Biochemist: The target is a restriction endonuclease from an Archaeoglobi archaeon, with this sequence: MWQKFERFIEEIFSHHGYETIVHHVFFYRARRYEVDVLAVRDERVFAVDCKFYQNHWYRRSKIRGEAKRHSRRCEALSEKLGKRVIPLLVTLIEEDILMEEGCIIISHEKLNDFLLNAEIYLEELGVIF

The starting minibinder is: MSRRRELTAAEVIRIYEELSRAARRGESGRRAAIRFFERLKRRARMSRTVRTLVDIMIALLED

Folding the sequences together gives this model.
Amino acid sequence: MWQKFERFIEEIFSHHGYETIVHHVFFYRARRYEVDVLAVRDERVFAVDCKFYQNHWYRRSKIRGEAKRHSRRCEALSEKLGKRVIPLLVTLIEEDILMEEGCIIISHEKLNDFLLNAEIYLEELGVIF
Amino acid sequence: MSRRRELTAAEVIRIYEELSRAARRGESGRRAAIRFFERLKRRARMSRTVRTLVDIMIALLED
């Protein structure tokens, strides 16, 4: 079920010219991390966390907590890779585009528009200049 | 001897999936996978995307 959502997200990235790697585990300073999707085009790298929450009632603070955790994960990944990694948390439930401690939170329904206009959104969010 | 040809993203991803399975089984497989990709970086032509992928793959296999 949730693997189907992840594959759908991967396909959206592919439509925008990204190459993807799924379900990867890495270690950094004796800590284990897992990344759902890495999407790469040229030097641009997104690390994507896919949250398959089916219920609207779950709290917004939980999503923000997951985004904060993902931001920390991507800081570790960026240091390990020596490359900038843009953290993205993609949700099933529709939400406005948000930012939590450097992690971009976006619903799957808005992902296509986000990637189509990535330079504009990333600049507005202060991720690139 | 083959002529220089560009390594594709599909090729490196397929190799990575194969070597990751071996790497999950033990340290020797992990180290062999890293050495393989390091040799690829020295010997093959790569687009910017493929080079980024291989750099990521090596880093993900570390530790």

Nothing here has been measured, so all structures and all effects on binding are computational predictions.

What does F37L, in the binder's second helix, do?

Structural biologist: It is predicted to boost binding, and it becomes the working design. Neither phenylalanine nor the smaller leucine makes a lasting contact with the target from this position. Elsewhere, binder Thr52 stops touching target Lys83, but the contacts don't explain the gain.

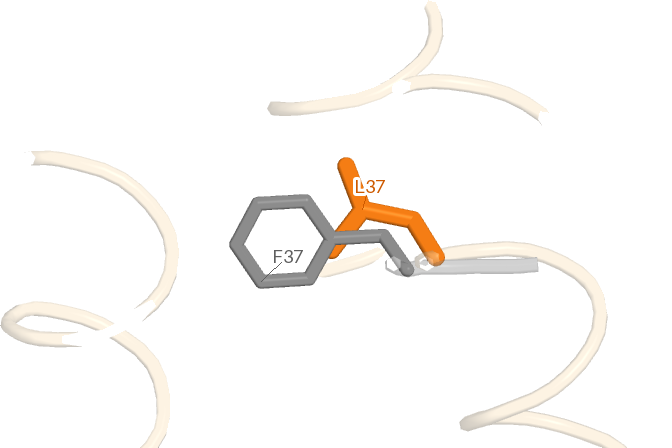
F37L, with no target residue near enough to draw; in the close-ups, old side chains are gray, new ones orange and target residues blue. Only one of the repeated predictions is pictured each time, with dashes for its possible hydrogen bonds; the discussion ignores those that don't recur across predictions.

Biochemist: What about M57R, in the third helix?

Structural biologist: Predicted affinity decreases sharply. Methionine only grazes target Ile21, whereas arginine lies against it. The binder regains its Thr52 contact with target Lys83, but its Ile13, Tyr16 and Ile56 lose target Ile21, His24 and Val45, respectively. A long, charged side chain beside a hydrophobic residue may unsettle the surrounding fit.

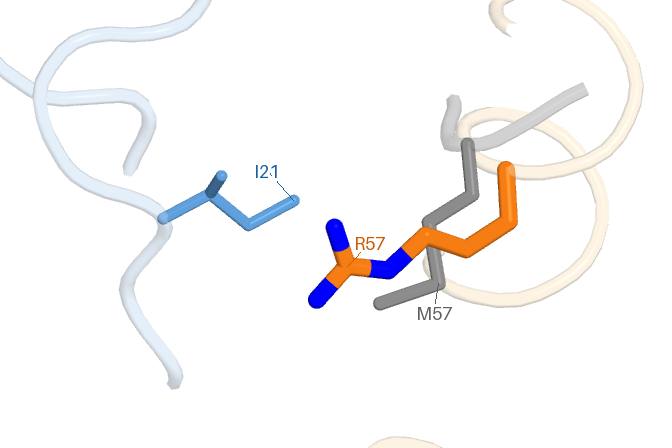
M57R, shown with target Ile21.

Biochemist: How does A9V fare in the first helix?

Structural biologist: It is predicted to bind far worse. Binder Ala9 rests against target Glu19, and with valine there the binder can't be placed reliably, so the new contacts are unknown. There may be room for a methyl group but not for a branched side chain.

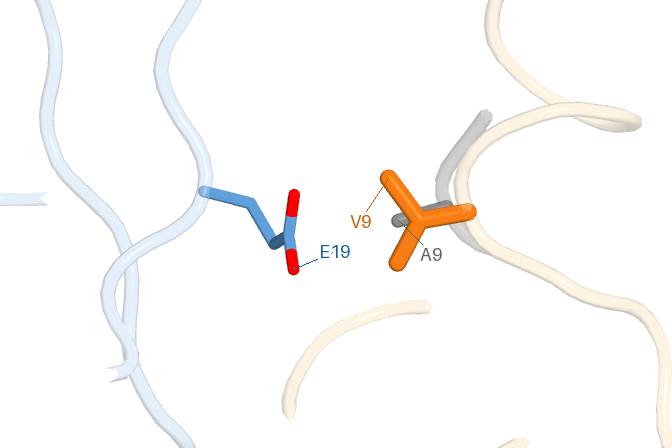
A9V, shown with target Glu19.

Biochemist: And R48Y in the third helix, together with D63N at the binder's C-terminus?

Structural biologist: That pair is far inferior by the score. Binder Arg48 forms salt bridges with Asp42 and Glu43 in a target loop, while binder Asp63 just brushes target Phe27 and Lys80. The variant has no dependable binding mode. Losing a positive charge beside an acidic loop is a plausible cause, though this variant alone can't separate the mutations.

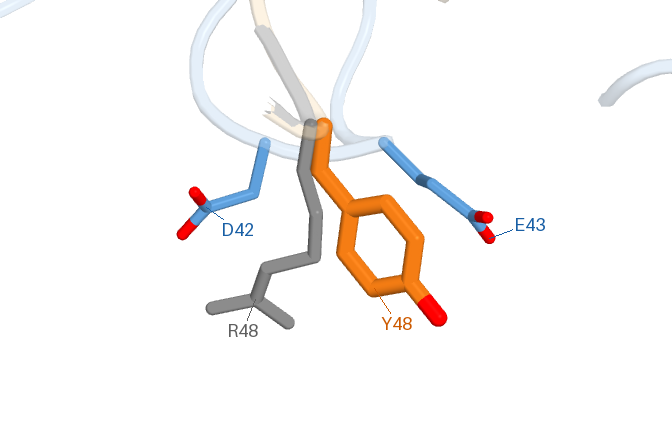
R48Y, shown with target Asp42 and Glu43.

Biochemist: What happens with I56L, in the third helix?

Structural biologist: It is predicted to weaken binding greatly. Binder Ile56 nestles against target Val45 and Leu81, and leucine leaves the docking uncertain. The two side chains are alike in size and hydrophobicity but branch at different carbons, which suggests that this patch is selective about shape.

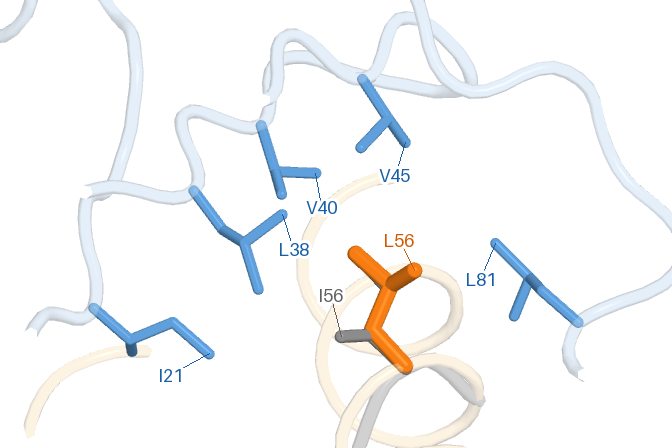
I56L, laid onto the earlier design's pose, with target Ile21, Leu38, Val40, Val45 and Leu81.

Biochemist: What about R48L with L53Q, both in that helix?

Structural biologist: Predicted affinity decreases steeply, and no trustworthy complex emerges. Leucine can't replace the salt bridges from binder Arg48 to target Asp42 and Glu43. Glutamine puts a polar amide where binder Leu53 meets target Glu19, Ile21 and Val40, a largely hydrophobic stretch of strands. Either mutation, or both, could be responsible.

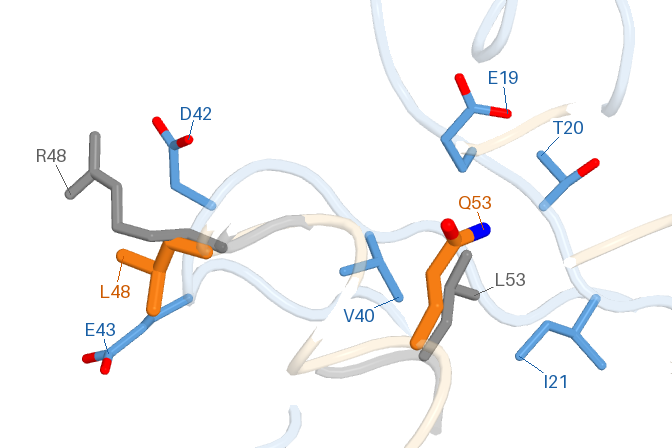
R48L and L53Q, shown with target Glu19, Ile21, Val40, Asp42 and Glu43.

Biochemist: How does D63N do by itself?

Structural biologist: It is predicted to strengthen binding, and it joins F37L in the working design. Asparagine keeps the faint contact with target Phe27 and drops the one with Lys80. Removing a negative charge at the end of a helix may help, but such light contacts explain little. The result also points to R48Y as the harmful member of the earlier pair.

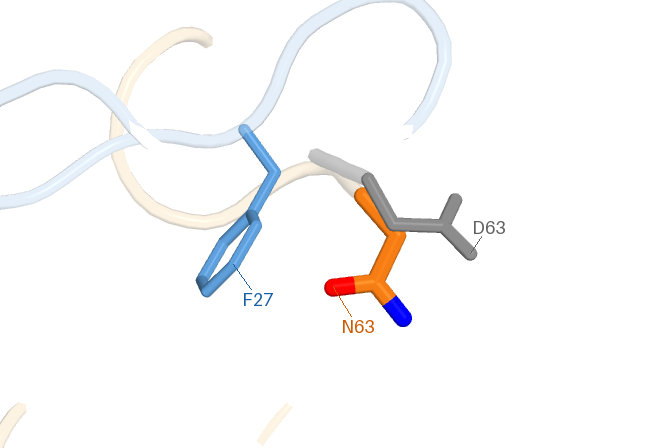
D63N, shown with target Phe27.

Biochemist: What does L53A do in the third helix?

Structural biologist: This variant is predicted to bind much worse. In the working design, Leu53 sits against target Glu19 and Val40, while alanine hardly reaches Ile21 and Val40. Target Ile21 trades binder Ile13 for Tyr16 and Met57, and binder Arg48 loses its salt bridge to target Glu43. Leucine's bulk probably helps seat the helix on the target's strands.

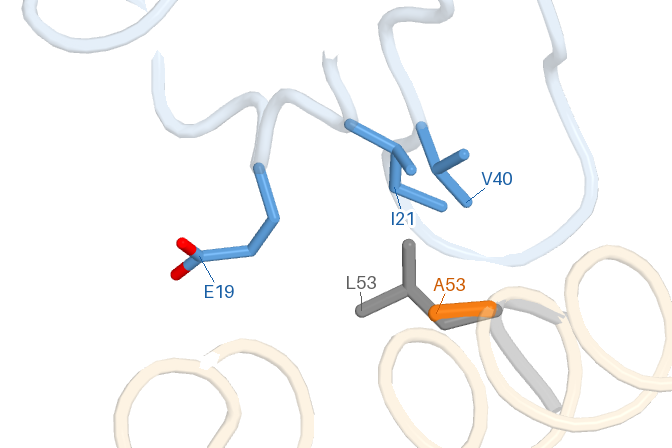
L53A, shown with target Glu19, Ile21 and Val40.

Biochemist: And L60H, further along that helix?

Structural biologist: It is predicted to diminish binding severely. Binder Leu60 contacts target His24, Phe26 and Leu38, and with histidine the binder's position is unresolved. A polar, rigid ring may be a poor match for this mostly nonpolar patch.

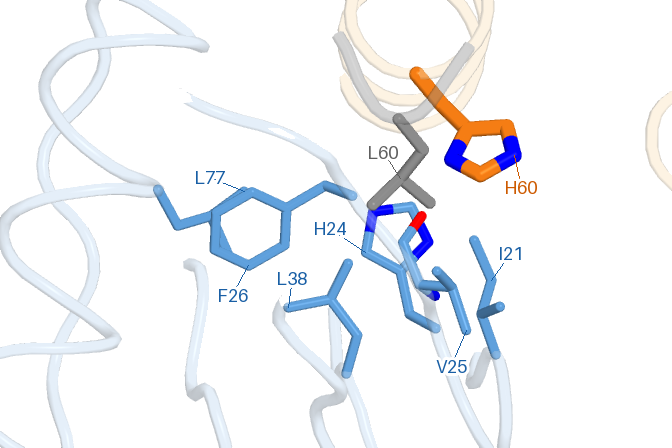
L60H, shown with target residues including His24, Phe26 and Leu38.

Biochemist: What comes of I13L in the first helix, combined with L60A?

Structural biologist: Predicted affinity increases, and both mutations enter the working design. Binder Leu13 touches target Ile21, as isoleucine did. Binder Ala60 only skims target His24, Val25 and Phe26, giving up leucine's fuller contact. Meanwhile, binder Ile56 gains target Leu38, and binder Tyr16 no longer rests on target His24. A smaller residue 60 may let Ile56 settle further in, but this variant alone can't assign the credit.

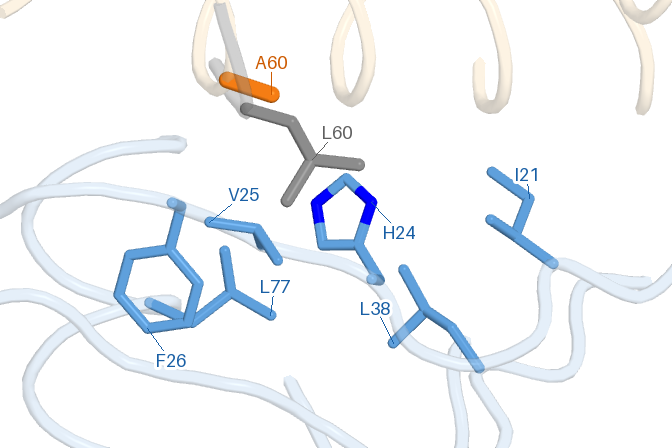
L60A, shown with target residues including His24, Val25, Phe26 and Leu38.

Biochemist: What if A60L restores the leucine while binder Leu13 stays?

Structural biologist: By the score, that is far inferior. Binder Leu60 again meets target His24, Phe26 and Leu38. Binder Tyr16 touches and hydrogen-bonds to target His24, and binder Met57 reaches target Ile21. However, the binder's Leu13 loses Ile21 and its Ile56 loses Leu38. So alanine matters, at least alongside Leu13, and the contacts it permits may be worth more than those leucine adds.

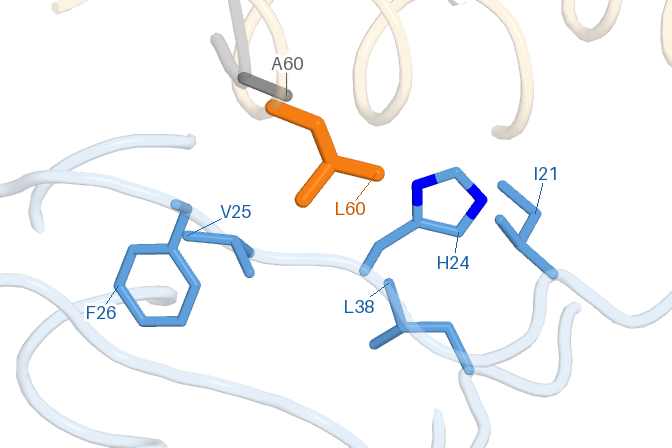
A60L, shown with target Ile21, His24, Val25, Phe26 and Leu38.

Biochemist: And A60I at the same position?

Structural biologist: Isoleucine is predicted to weaken binding substantially. Alanine's light touch on target His24, Val25 and Phe26 gives way to a complex too uncertain to interpret. Together with histidine and leucine, this suggests that bulk is unwelcome here, whether polar or hydrophobic.

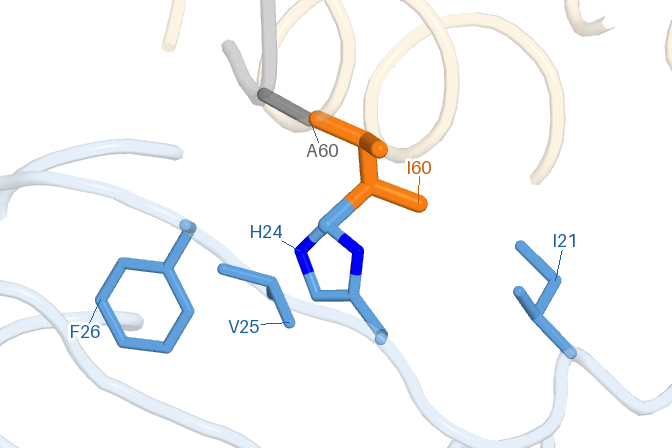
A60I, shown with target Ile21, His24, Val25 and Phe26.

Biochemist: How about T52K, in the third helix?

Structural biologist: There is a large decrease in predicted affinity. Binder Thr52 touches target Val40 and hydrogen-bonds to the backbone of Asp42, and the lysine variant finds no convincing placement. Threonine offers a methyl and a hydroxyl close to the helix, a compact arrangement that lysine probably can't imitate.

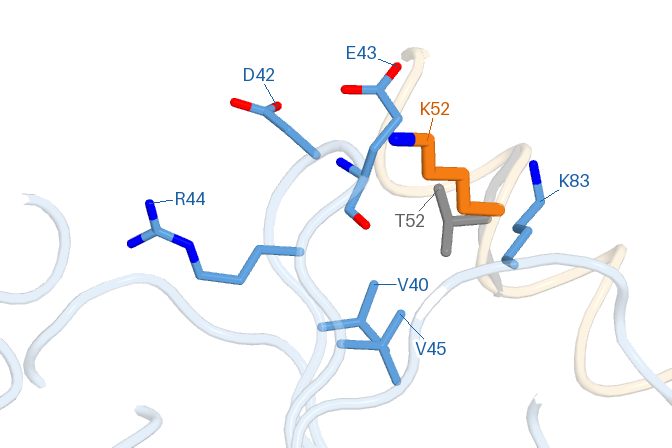
T52K, laid onto the earlier design's pose, with target residues including Val40, Asp42 and Lys83.

Biochemist: What does A59W do, near the end of that helix?

Structural biologist: It is predicted to bind far worse. Binder Ala59 lies against Leu81 on a target helix, and its backbone hydrogen-bonds to target Lys80. The tryptophan variant can't be docked with confidence. Its large ring may prevent the close approach that this hydrogen bond requires.

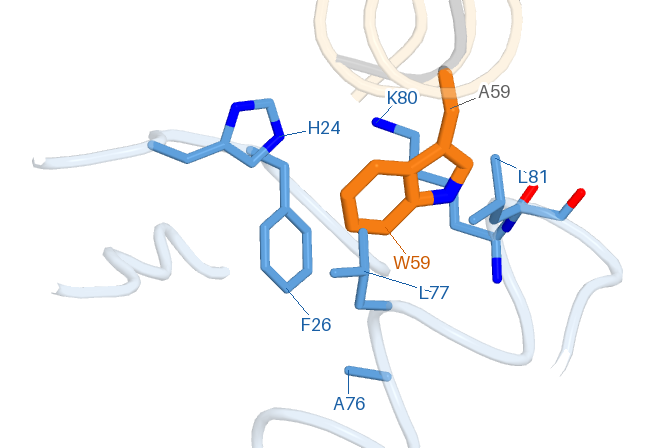
A59W, laid onto the earlier design's pose, with target residues including Phe26, Leu77, Lys80 and Leu81.

Biochemist: What about R48K, toward the other end of the helix?

Structural biologist: Predicted binding is about the same, and the working design keeps arginine. Lysine still touches target Asp42, but loses the contact with Glu43 and the salt bridges to both. Those particular bridges seem dispensable, perhaps because lysine keeps a positive charge near the acidic loop.

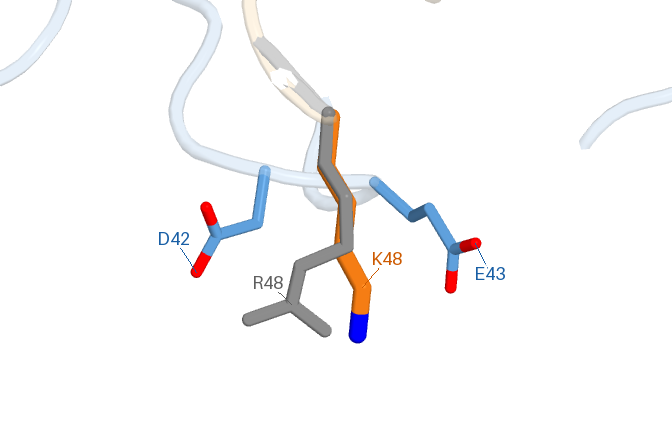
R48K, shown with target Asp42 and Glu43.

Biochemist: And L13W in the first helix, paired with R48Y?

Structural biologist: Together they are predicted to diminish binding greatly, leaving no reliable picture of the interface. Tryptophan may be too large where binder Leu13 meets target Ile21, and tyrosine removes the charge facing target Asp42 and Glu43. Since R48Y already looks harmful, this says little about tryptophan alone.

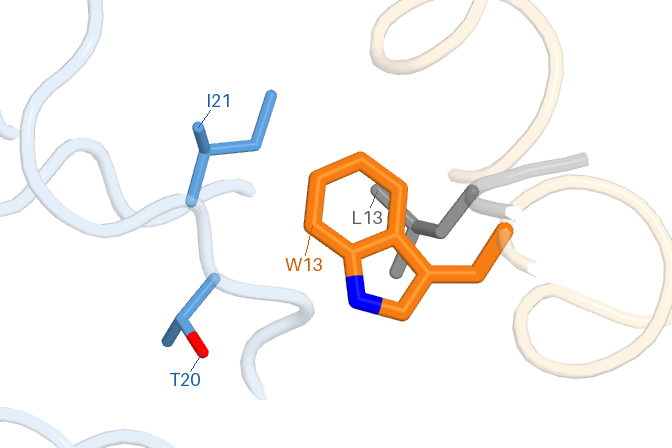
L13W, shown with target Thr20 and Ile21.

Biochemist: How does I56R fare in the third helix?

Structural biologist: It is much inferior by the score. Binder Ile56 now fits among target Leu38, Val45 and Leu81, and arginine yields no credible bound arrangement. Burying a charge among those hydrocarbon side chains is likely costly, and the leucine variant suggests that shape matters too.

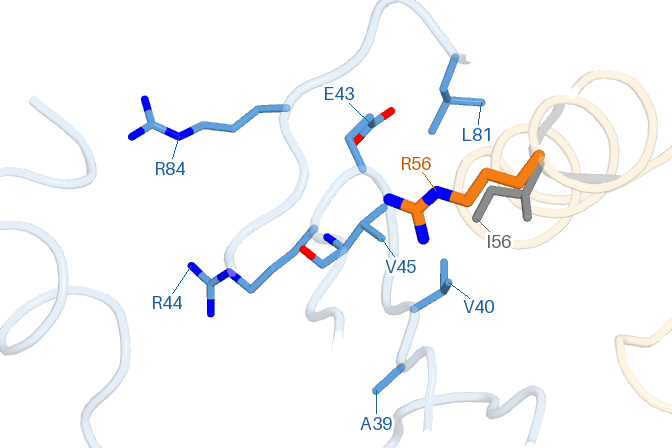
I56R, laid onto the earlier design's pose, with target residues including Val40, Val45 and Leu81.

Biochemist: What happens with R48H?

Structural biologist: Predicted affinity decreases markedly. Like lysine, histidine keeps contact with target Asp42 and loses arginine's salt bridges, so the contacts don't explain why the two differ. Charge may do so, since histidine is mostly uncharged at neutral pH.

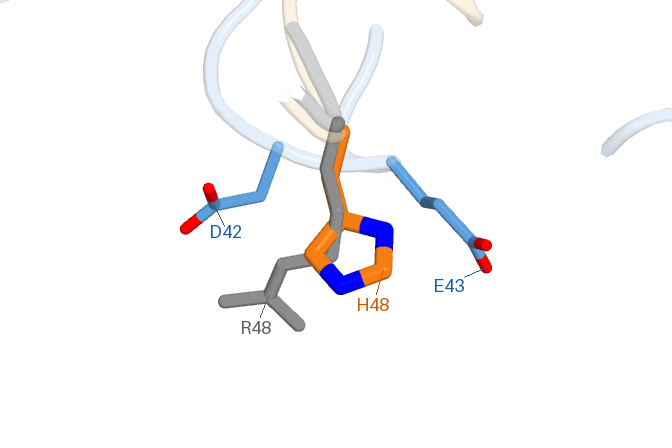
R48H, shown with target Asp42 and Glu43.

Biochemist: And T49V, at the neighboring binder position?

Structural biologist: It is predicted to weaken binding drastically. Binder Thr49 touches target Glu19 and Val40 and hydrogen-bonds to the backbone of Asp42. With valine, the binding mode is in doubt. Valine has nearly the same shape but a methyl in place of the hydroxyl, so losing that hydrogen bond is the likely cause.

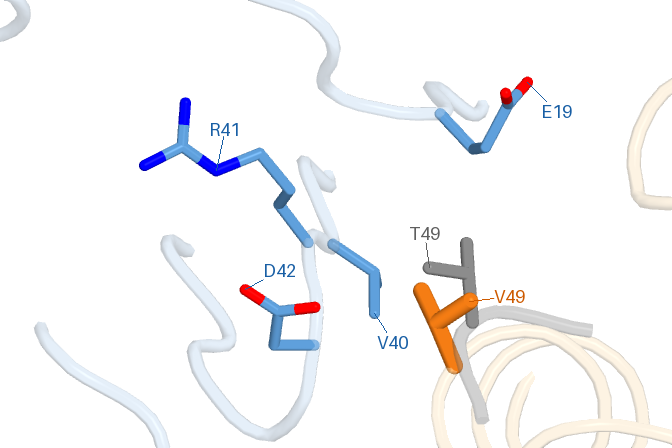
T49V, shown with target Glu19, Val40, Arg41 and Asp42.

Biochemist: Which design comes out best overall?

Structural biologist: The one carrying I13L, F37L, L60A and D63N. It is predicted to bind far better than the starting design, and its interface is modelled with confidence. Its sequence is: MSRRRELTAAEVLRIYEELSRAARRGESGRRAAIRFLERLKRRARMSRTVRTLVDIMIAALEN

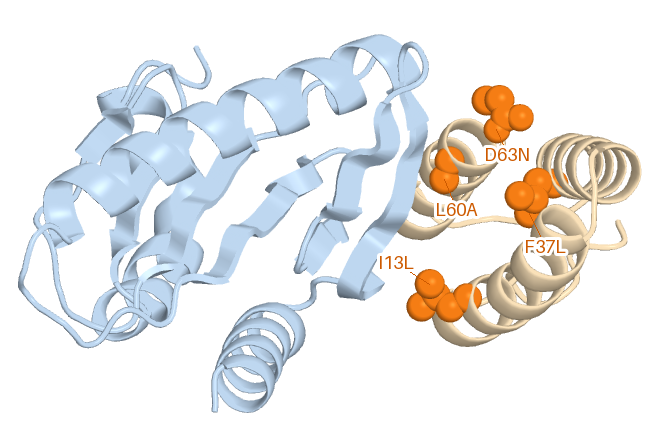
The whole final complex, with the target pale blue, the binder pale orange and side chains that differ from the start as orange spheres.

Biochemist: So what does this target want from a binder?

Structural biologist: The predictions favor an interface carried mainly by the binder's third helix, with a closely fitted hydrophobic center. Leucine at 53 covers target Glu19, Ile21 and Val40, and isoleucine at 56 meets target Leu38, Val45 and Leu81. At the target's acidic loop, they favor threonines at binder positions 49 and 52 to hydrogen-bond to the Asp42 backbone, and a positive side chain, arginine or lysine, at 48.

Alanine is preferred at binder positions 9 and 59, and at 60 alongside Leu13, which touches target Ile21. Binder Asp55 forms a salt bridge with target Lys83, and the backbone of binder Glu62 hydrogen-bonds to target Lys80, though no variant tests either position. The binder's Leu37 and Asn63 are favored despite little or no contact.

The predictions argue against adding bulk at the alanine positions, shrinking Leu53, reshaping Ile56, placing arginine at 56 or 57, replacing either threonine, or removing the charge at 48. Even conservative mutations can be costly here, and a smaller side chain can outdo one that touches more of the target.